The target was the tetracycline repressor TetR C-terminal domain-containing protein from Paenibacillus sp. J2TS4.

Target sequence: MAVLRRADIITILPQFLIDVIAAGFDDSQIPWIASILKNYVLGFVAEETRLVSWADQSDATPEQFSQEYQQMYSILPKEQFPNIIRLATYTTSTDWQQEFHFGLSVLIDGLSAKKP

Starting minibinder sequence: MSYEEAMKKIKELLEEAVEAKEKGDEEKAIKLLNEASKILEEIIEEKAEELDEAADKLEESGSPEAAREYEKEAEELFILVDLLIVILFLLKQS

Binding was never measured, and every structure and outcome here is a computed prediction.

Round 1 made the swaps I44A, L51M and Y70I in the starting binder. Ile44 had rested on target Ile10, and Leu51 had grazed target Arg5, Arg6 and Ile9. Tyr70 had lain against target Val3, Val45 and Thr49, with hydrogen bonds to Glu48 and the Leu4 backbone. Predicted affinity was lower, so the starting design remained the current lead. The variant could not be placed reliably. Isoleucine cannot make tyrosine's side-chain hydrogen bonds, which may have contributed.

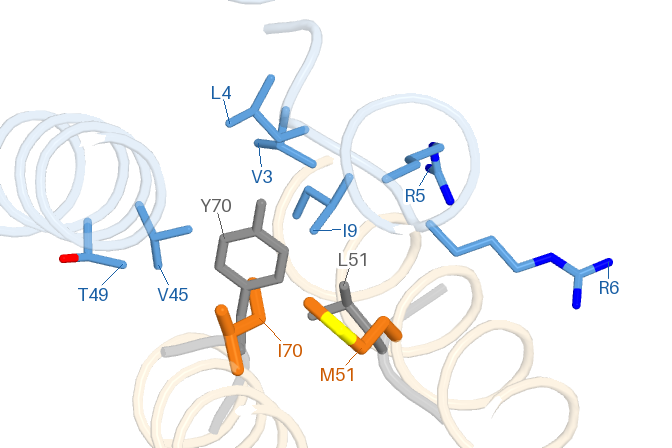
Y70I and L51M, overlaid on the earlier pose, near target Val3, Arg5, Arg6 and Val45, with old side chains gray, new ones orange and target residues blue. These views use one predicted model apiece and draw its polar contacts as dashes; a bond that most other predictions lack is treated as absent in the text.

Round 2 tried D82V alone, in the binder's third helix, where Asp82 had formed a salt bridge with target Lys38. The predicted effect was negative, and the swap was dropped. No dependable binding mode emerged. Valine has no charge to offer lysine, so this version of the interface probably relied on the pairing.

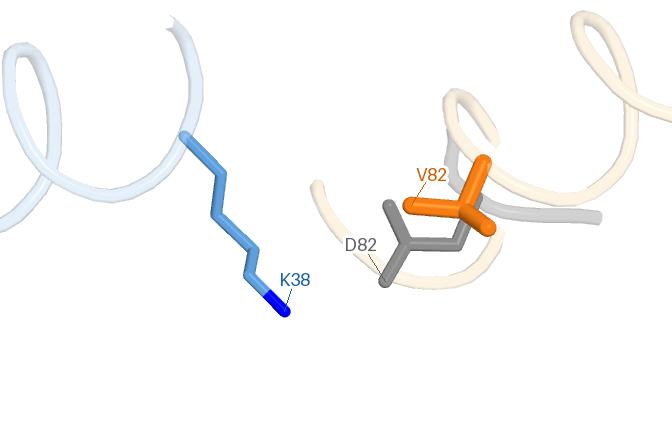
D82V, overlaid on the earlier pose, beside target Lys38.

Round 3 introduced F89H farther along that helix, where Phe89 had leaned on target Asp27 and Ile30. Predicted affinity was higher, and the variant became the current lead. His89 kept both contacts and added a hydrogen bond to Asp27, suggesting that a polar ring suited this acidic neighbor better. Elsewhere, binder Leu84 reached target Leu17, while binder Lys92 lost a hydrogen bond to the backbone of target Phe25.

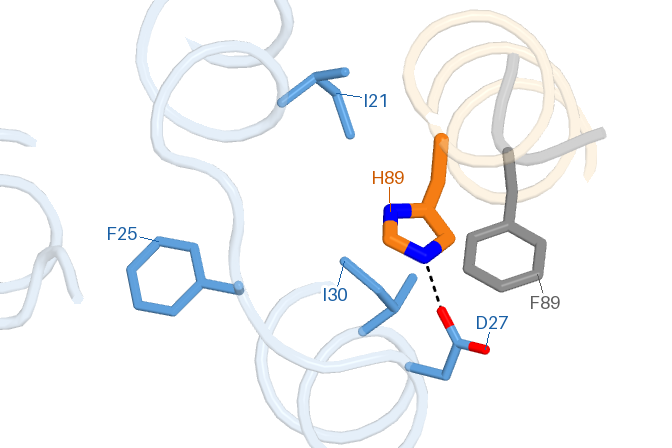
F89H among target Ile21, Phe25, Asp27 and Ile30.

Round 4 combined D52Y, E71A and D82F. Binder Asp52 had hydrogen-bonded with target Arg5 and Arg6, Glu71 had done so with target Thr49, and Asp82 had paired with target Lys38. Predicted affinity was much lower, and the lead stood. The complex was too uncertain to read, but removing three acidic side chains, two of them beside basic target residues, plausibly spoiled the charge match.

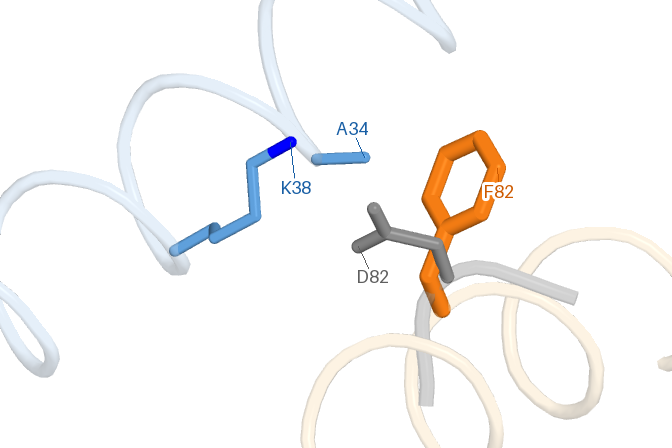
D82F, overlaid on the earlier pose, near target Ala34 and Lys38.

In round 5 the swaps were L51K, E59L and E71D. Leu51 had skimmed target Arg5, Arg6 and Ile9; Glu59 had held target Arg5 by a salt bridge and the Val3 backbone by a hydrogen bond; Glu71 had bonded to target Thr49. The predicted effect was strongly negative, and none was kept. No trustworthy structure resulted. Adding a positive charge and removing a negative one near the arginines may have been unfavorable.

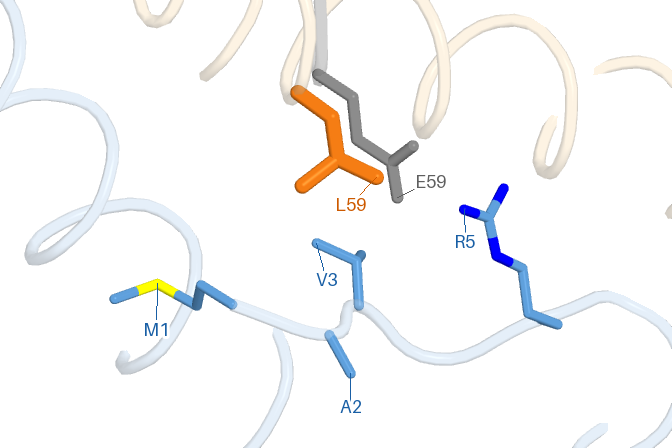
E59L beside target Met1, Ala2, Val3 and Arg5.

Round 6 paired L77V with F78D in the middle of the third helix. Leu77 had touched target Ile10, and Phe78 had nestled among target Ile9, Leu13, Leu37, Lys38 and Val41. The pair gave far lower predicted affinity and was discarded. New contacts could not be assigned, though putting a charged aspartate into a mostly hydrophobic patch was a likely cost.

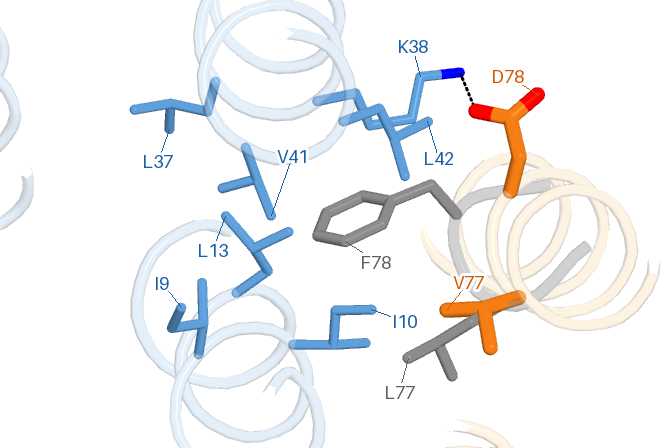
F78D and L77V with target Ile10, Leu13, Leu37, Lys38 and Val41.

Round 7 brought in two tyrosines, D52Y and L84Y. Asp52 had hydrogen-bonded to target Arg5 and the Arg6 backbone, and Leu84 had met target Leu17. Predicted affinity was much lower, leaving the lead unchanged. The binder's placement was unresolved. Either ring might have crowded its site, and the aspartate's charge may have been missed.

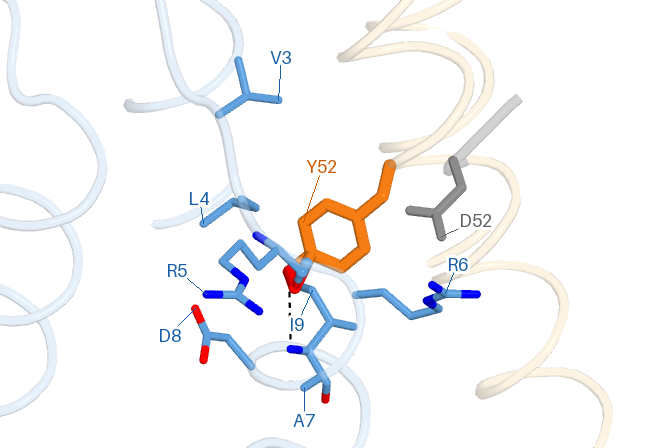
D52Y alongside the target stretch from Val3 to Ile9.

Round 8 tested D52N and E71I, at binder residues that had hydrogen-bonded to the target's Arg5 and Arg6 and to its Thr49, respectively. The predicted effect was large and negative, and both were set aside. There was no reliable complex to inspect. Asparagine is about the size of aspartate, so lost charge could have mattered, but so could the lost bond to Thr49.

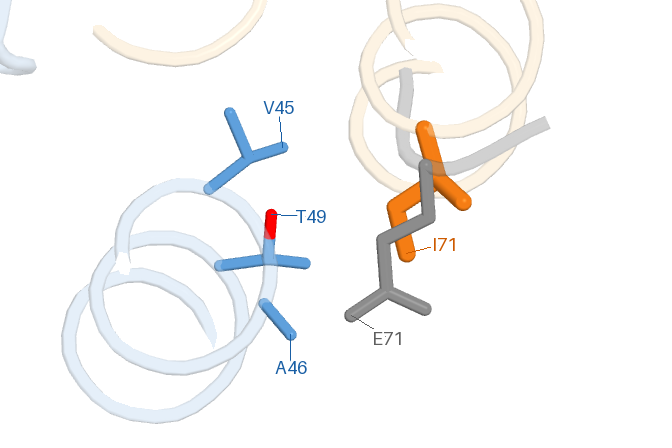
E71I facing target Val45, Ala46 and Thr49.

Round 9 made E49D, A67V and K92A. Glu49 had only brushed target Arg6, Ala67 had lightly met target Thr49 and Ser53, and Lys92 had lain on target Ile21 and Ala22. Predicted affinity came out lower, so the lead was retained. With the variant's position uncertain, the cause was unclear, although alanine would offer less packing surface than lysine's long chain.

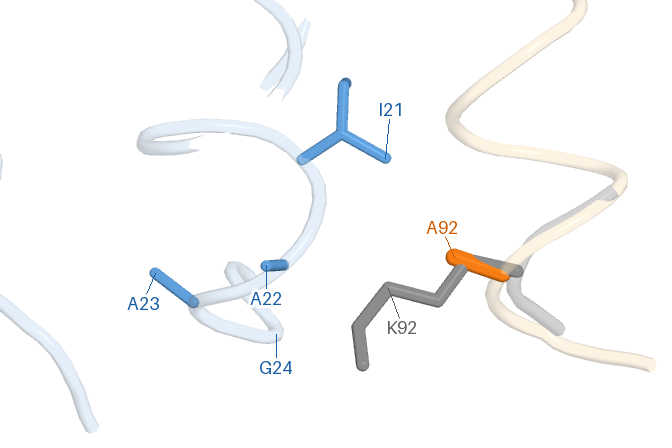
K92A, overlaid on the earlier pose, near target Ile21 through Gly24.

Round 10 placed D52W and A55Q in the second helix. Asp52 had bonded with target Arg5 and Arg6, and Ala55 had sat against that same Arg5. A strongly negative predicted effect ruled the pair out. No credible arrangement was found. Every variant that replaced Asp52 fared badly, hinting that it mattered, but it was never swapped alone.

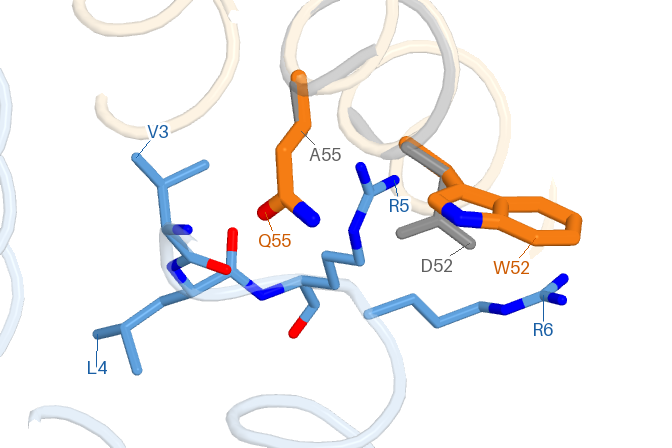
D52W and A55Q, overlaid on the earlier pose, by target Val3 through Arg6.

Round 11 installed adjacent phenylalanines, A48F and E49F. Ala48 had fitted against target Arg6 and Ile10, while Glu49 had just reached Arg6. Predicted affinity was far lower, and neither went forward. The geometry remained doubtful. Two rings may have been too bulky here, or losing an acid near the arginine may have hurt.

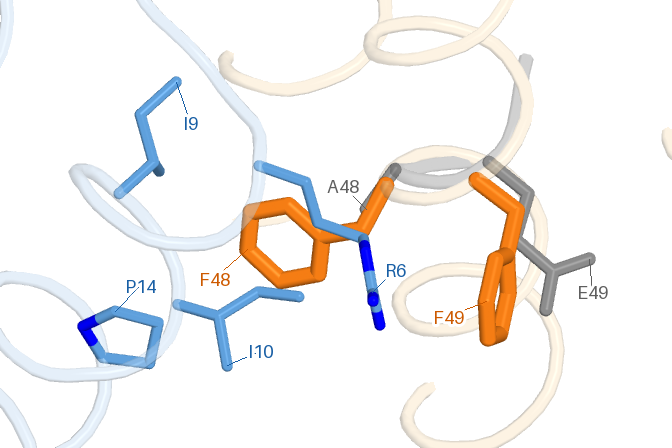
A48F and E49F with target Arg6, Ile9, Ile10 and Pro14.

Round 12 grouped A67V, D82V and K92A. Ala67 had grazed target Thr49 and Ser53, Asp82 had bridged to target Lys38, and Lys92 had contacted target Ile21 and Ala22. The predicted effect was sharply negative, and the lead held. Contacts could not be read with confidence. The drop exceeded that of round 9, which shared two swaps, suggesting that D82V cost more than E49D in this setting.

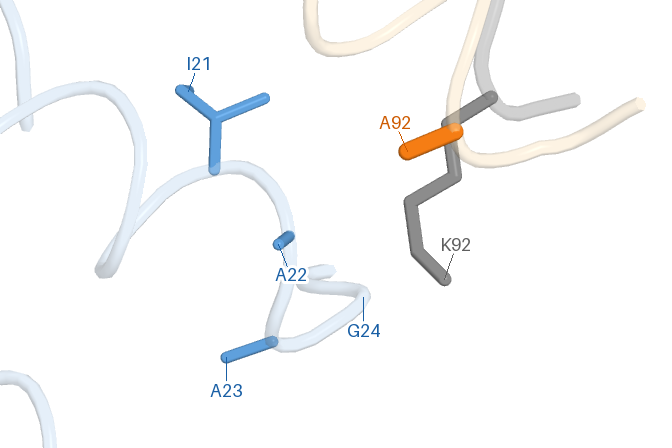
K92A next to target Ile21, Ala22, Ala23 and Gly24.

Round 13 tried I44V with E59I. Ile44 had by then made only slight contact with target Ile10, whereas Glu59 had engaged target Val3 and Arg5. Predicted affinity was much lower, and the swaps were dropped. The variant had no well-defined position on the target. Losing the glutamate's salt bridge and hydrogen bond seemed the likelier cause, though it was not isolated.

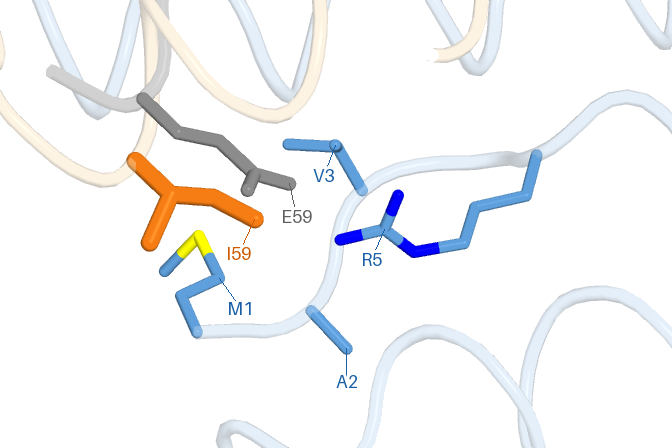
E59I near target Met1, Ala2, Val3 and Arg5.

Round 14 enlarged three hydrophobic residues through A48L, L51F and V81F. Ala48 had touched target Arg6 and Ile10, Leu51 had scarcely reached target Arg5, Arg6 and Ile9, and Val81 had rested on target Leu13. The predicted effect was positive, and all three joined His89 in the current lead. Leu48 kept the same partners, Phe51 settled against target Leu4, Arg5, Arg6 and Ile9, and Phe81 met target Ile10 and Pro14. The larger side chains probably filled loosely packed space, although their separate shares were unknown.

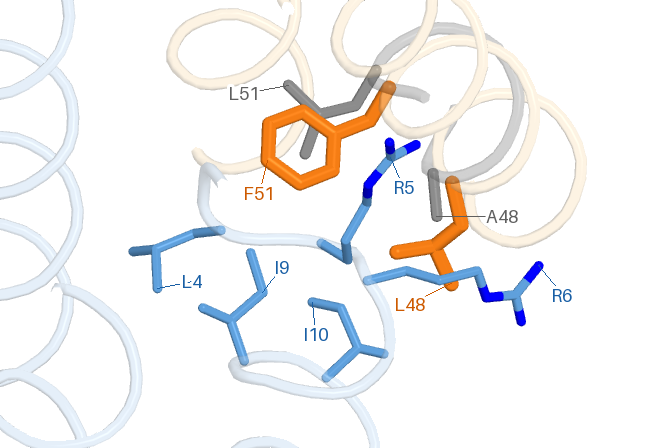
L51F and A48L against target Leu4, Arg5, Arg6, Ile9 and Ile10.

Round 15 made D82V, I85L and Q93K in the third helix. Asp82 had paired with target Lys38, Ile85 had touched target Leu17, and Gln93 had brushed target Asp27. Predicted affinity was essentially unchanged, so the lead stayed. Val82 met target Ala34, Leu85 spread across target Leu17, Val20, Ile21 and Ile30, and Lys93 formed a salt bridge with target Asp27. These gains may have offset the lost Lys38 pairing, which had appeared costly in round 2.

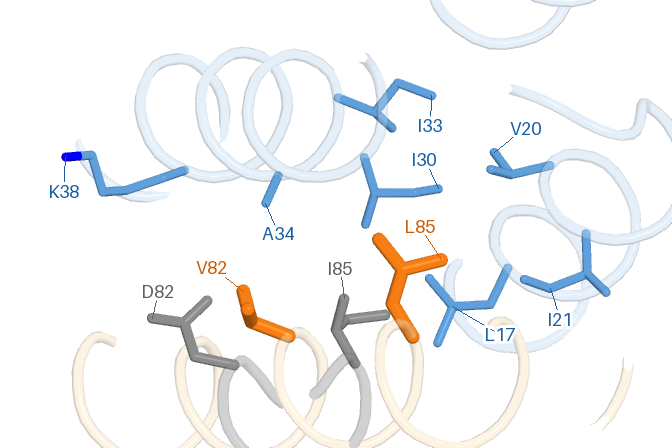
I85L and D82V with target Leu17, Ile21, Ile30, Ala34 and Lys38.

Round 16 was the single swap K92F. In the current lead, Lys92 had lain on target Ile21, hydrogen-bonded to the Phe25 backbone and formed a salt bridge with Asp27. The predicted effect was neutral, and lysine was retained. Phe92 pressed against target Ile18 and Ile21, apparently trading polar contacts for hydrophobic ones of similar worth.

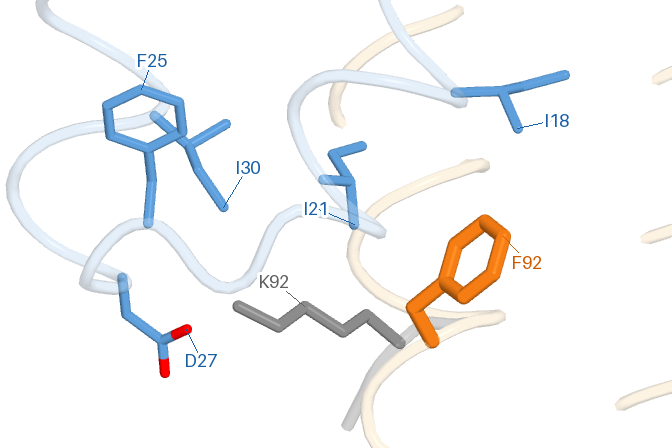
K92F among target Ile18, Ile21, Phe25, Asp27 and Ile30.

Round 17 tested E71W, where the glutamate had touched target Val45 and hydrogen-bonded to Thr49. Predicted affinity was lower, and the swap was not adopted. Trp71 covered target Leu42, Val45 and Ala46 but made no bond to Thr49. The broader packing apparently did not make up for the glutamate's polar character.

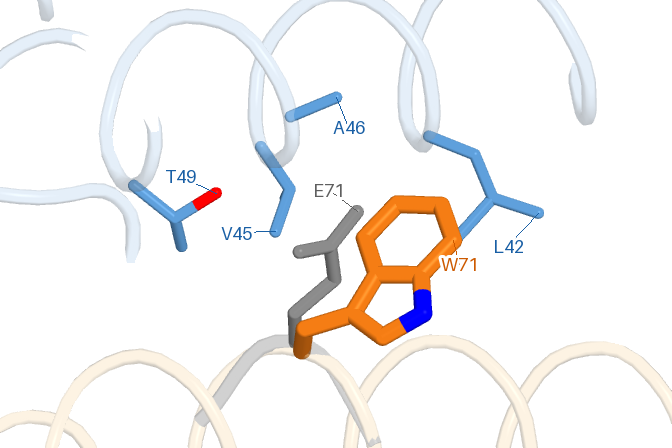
E71W facing target Leu42, Val45, Ala46 and Thr49.

Round 18 made E59Y in the second helix. Glu59 had contacted target Val3, bonded to its backbone and paired with target Arg5. The lead stayed, as the predicted effect was negative. Tyr59 touched only target Met1, and binder Asp52 lost its backbone hydrogen bond to Arg5. Together with rounds 5 and 13, this suggested that the arginine-bearing end of the target preferred an acid at binder position 59.

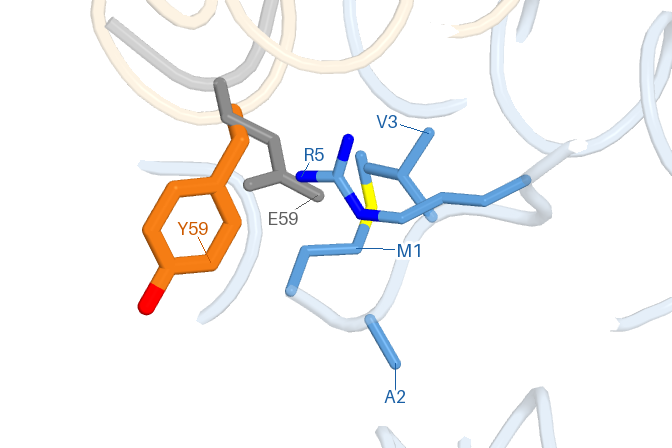
E59Y beside target Met1, Ala2, Val3 and Arg5.

Round 19 combined A55D and I85L. Ala55 had sat against target Arg5, and Ile85 against target Leu17. Predicted affinity was higher, making this the current lead. Asp55 formed a salt bridge with target Arg6 and a hydrogen bond with target Gln97, while Leu85 spanned target Leu17 and Ile21. Binder Asp52 gained a salt bridge to target Arg5, and binder Glu45 lost its own to Arg6. Better charge pairing and wider hydrophobic contact could each have helped, but neither swap was tested alone.

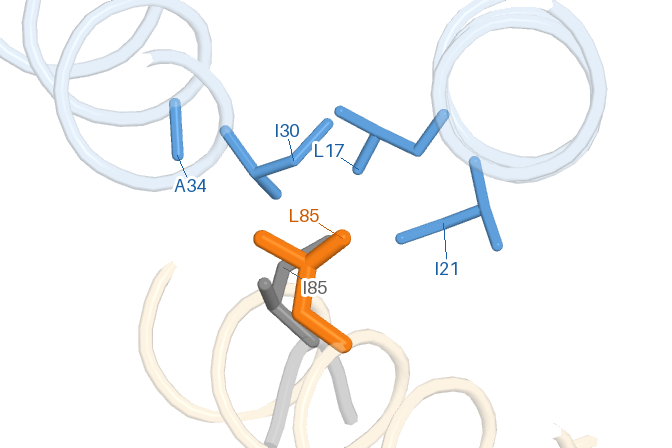
I85L with target Leu17, Ile21, Ile30 and Ala34.

That design was the best overall, carrying A48L, L51F, A55D, V81F, I85L and F89H. Its predicted affinity was far higher than the starting binder's, and its interface was modelled with moderate confidence.

Final sequence: MSYEEAMKKIKELLEEAVEAKEKGDEEKAIKLLNEASKILEEIIEEKLEEFDEADDKLEESGSPEAAREYEKEAEELFILFDLLLVILHLLKQS

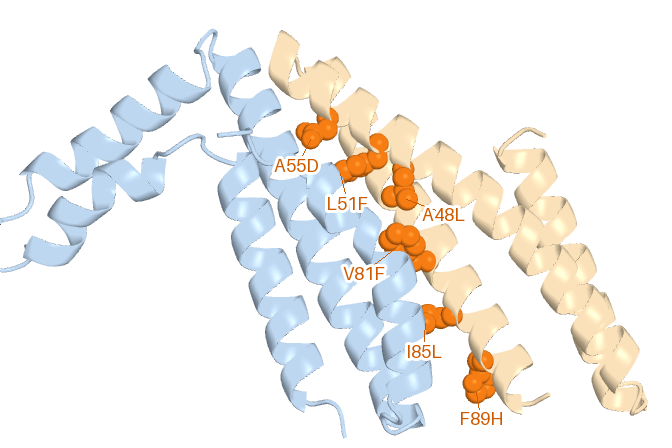
The whole final complex, with the target pale blue, the binder pale orange and side chains that differ from the start as orange spheres.

The predictions favored a binder with an acidic cluster and a long hydrophobic face. On the second helix, Asp52 paired with target Arg5, while Asp55 and Glu59 ended up engaging target Arg6 and Gln97. Beside them, Leu48 and Phe51 supplied bulk against target Thr11 and Ile10. On the third helix, Tyr70 hydrogen-bonded to target Arg6 and Glu48, aromatic Phe78 covered target Leu37, Lys38 and Val41, and Asp82 paired with that lysine. Binder Phe81, Leu84, Leu85 and Leu88 lined the target's nonpolar strip from Leu13 to Ile21. Histidine was preferred to phenylalanine at binder position 89, although it was not among the final contacts, and position 92 accepted lysine or phenylalanine.

The predictions argued most directly against large aromatics in place of binder Glu59 or Glu71, and against removing Asp82 without compensating contacts. Less certainly, since the swaps came in groups, they disfavored replacing Asp52 or Tyr70, putting a charge at position 51 or 78, and placing phenylalanines at both 48 and 49.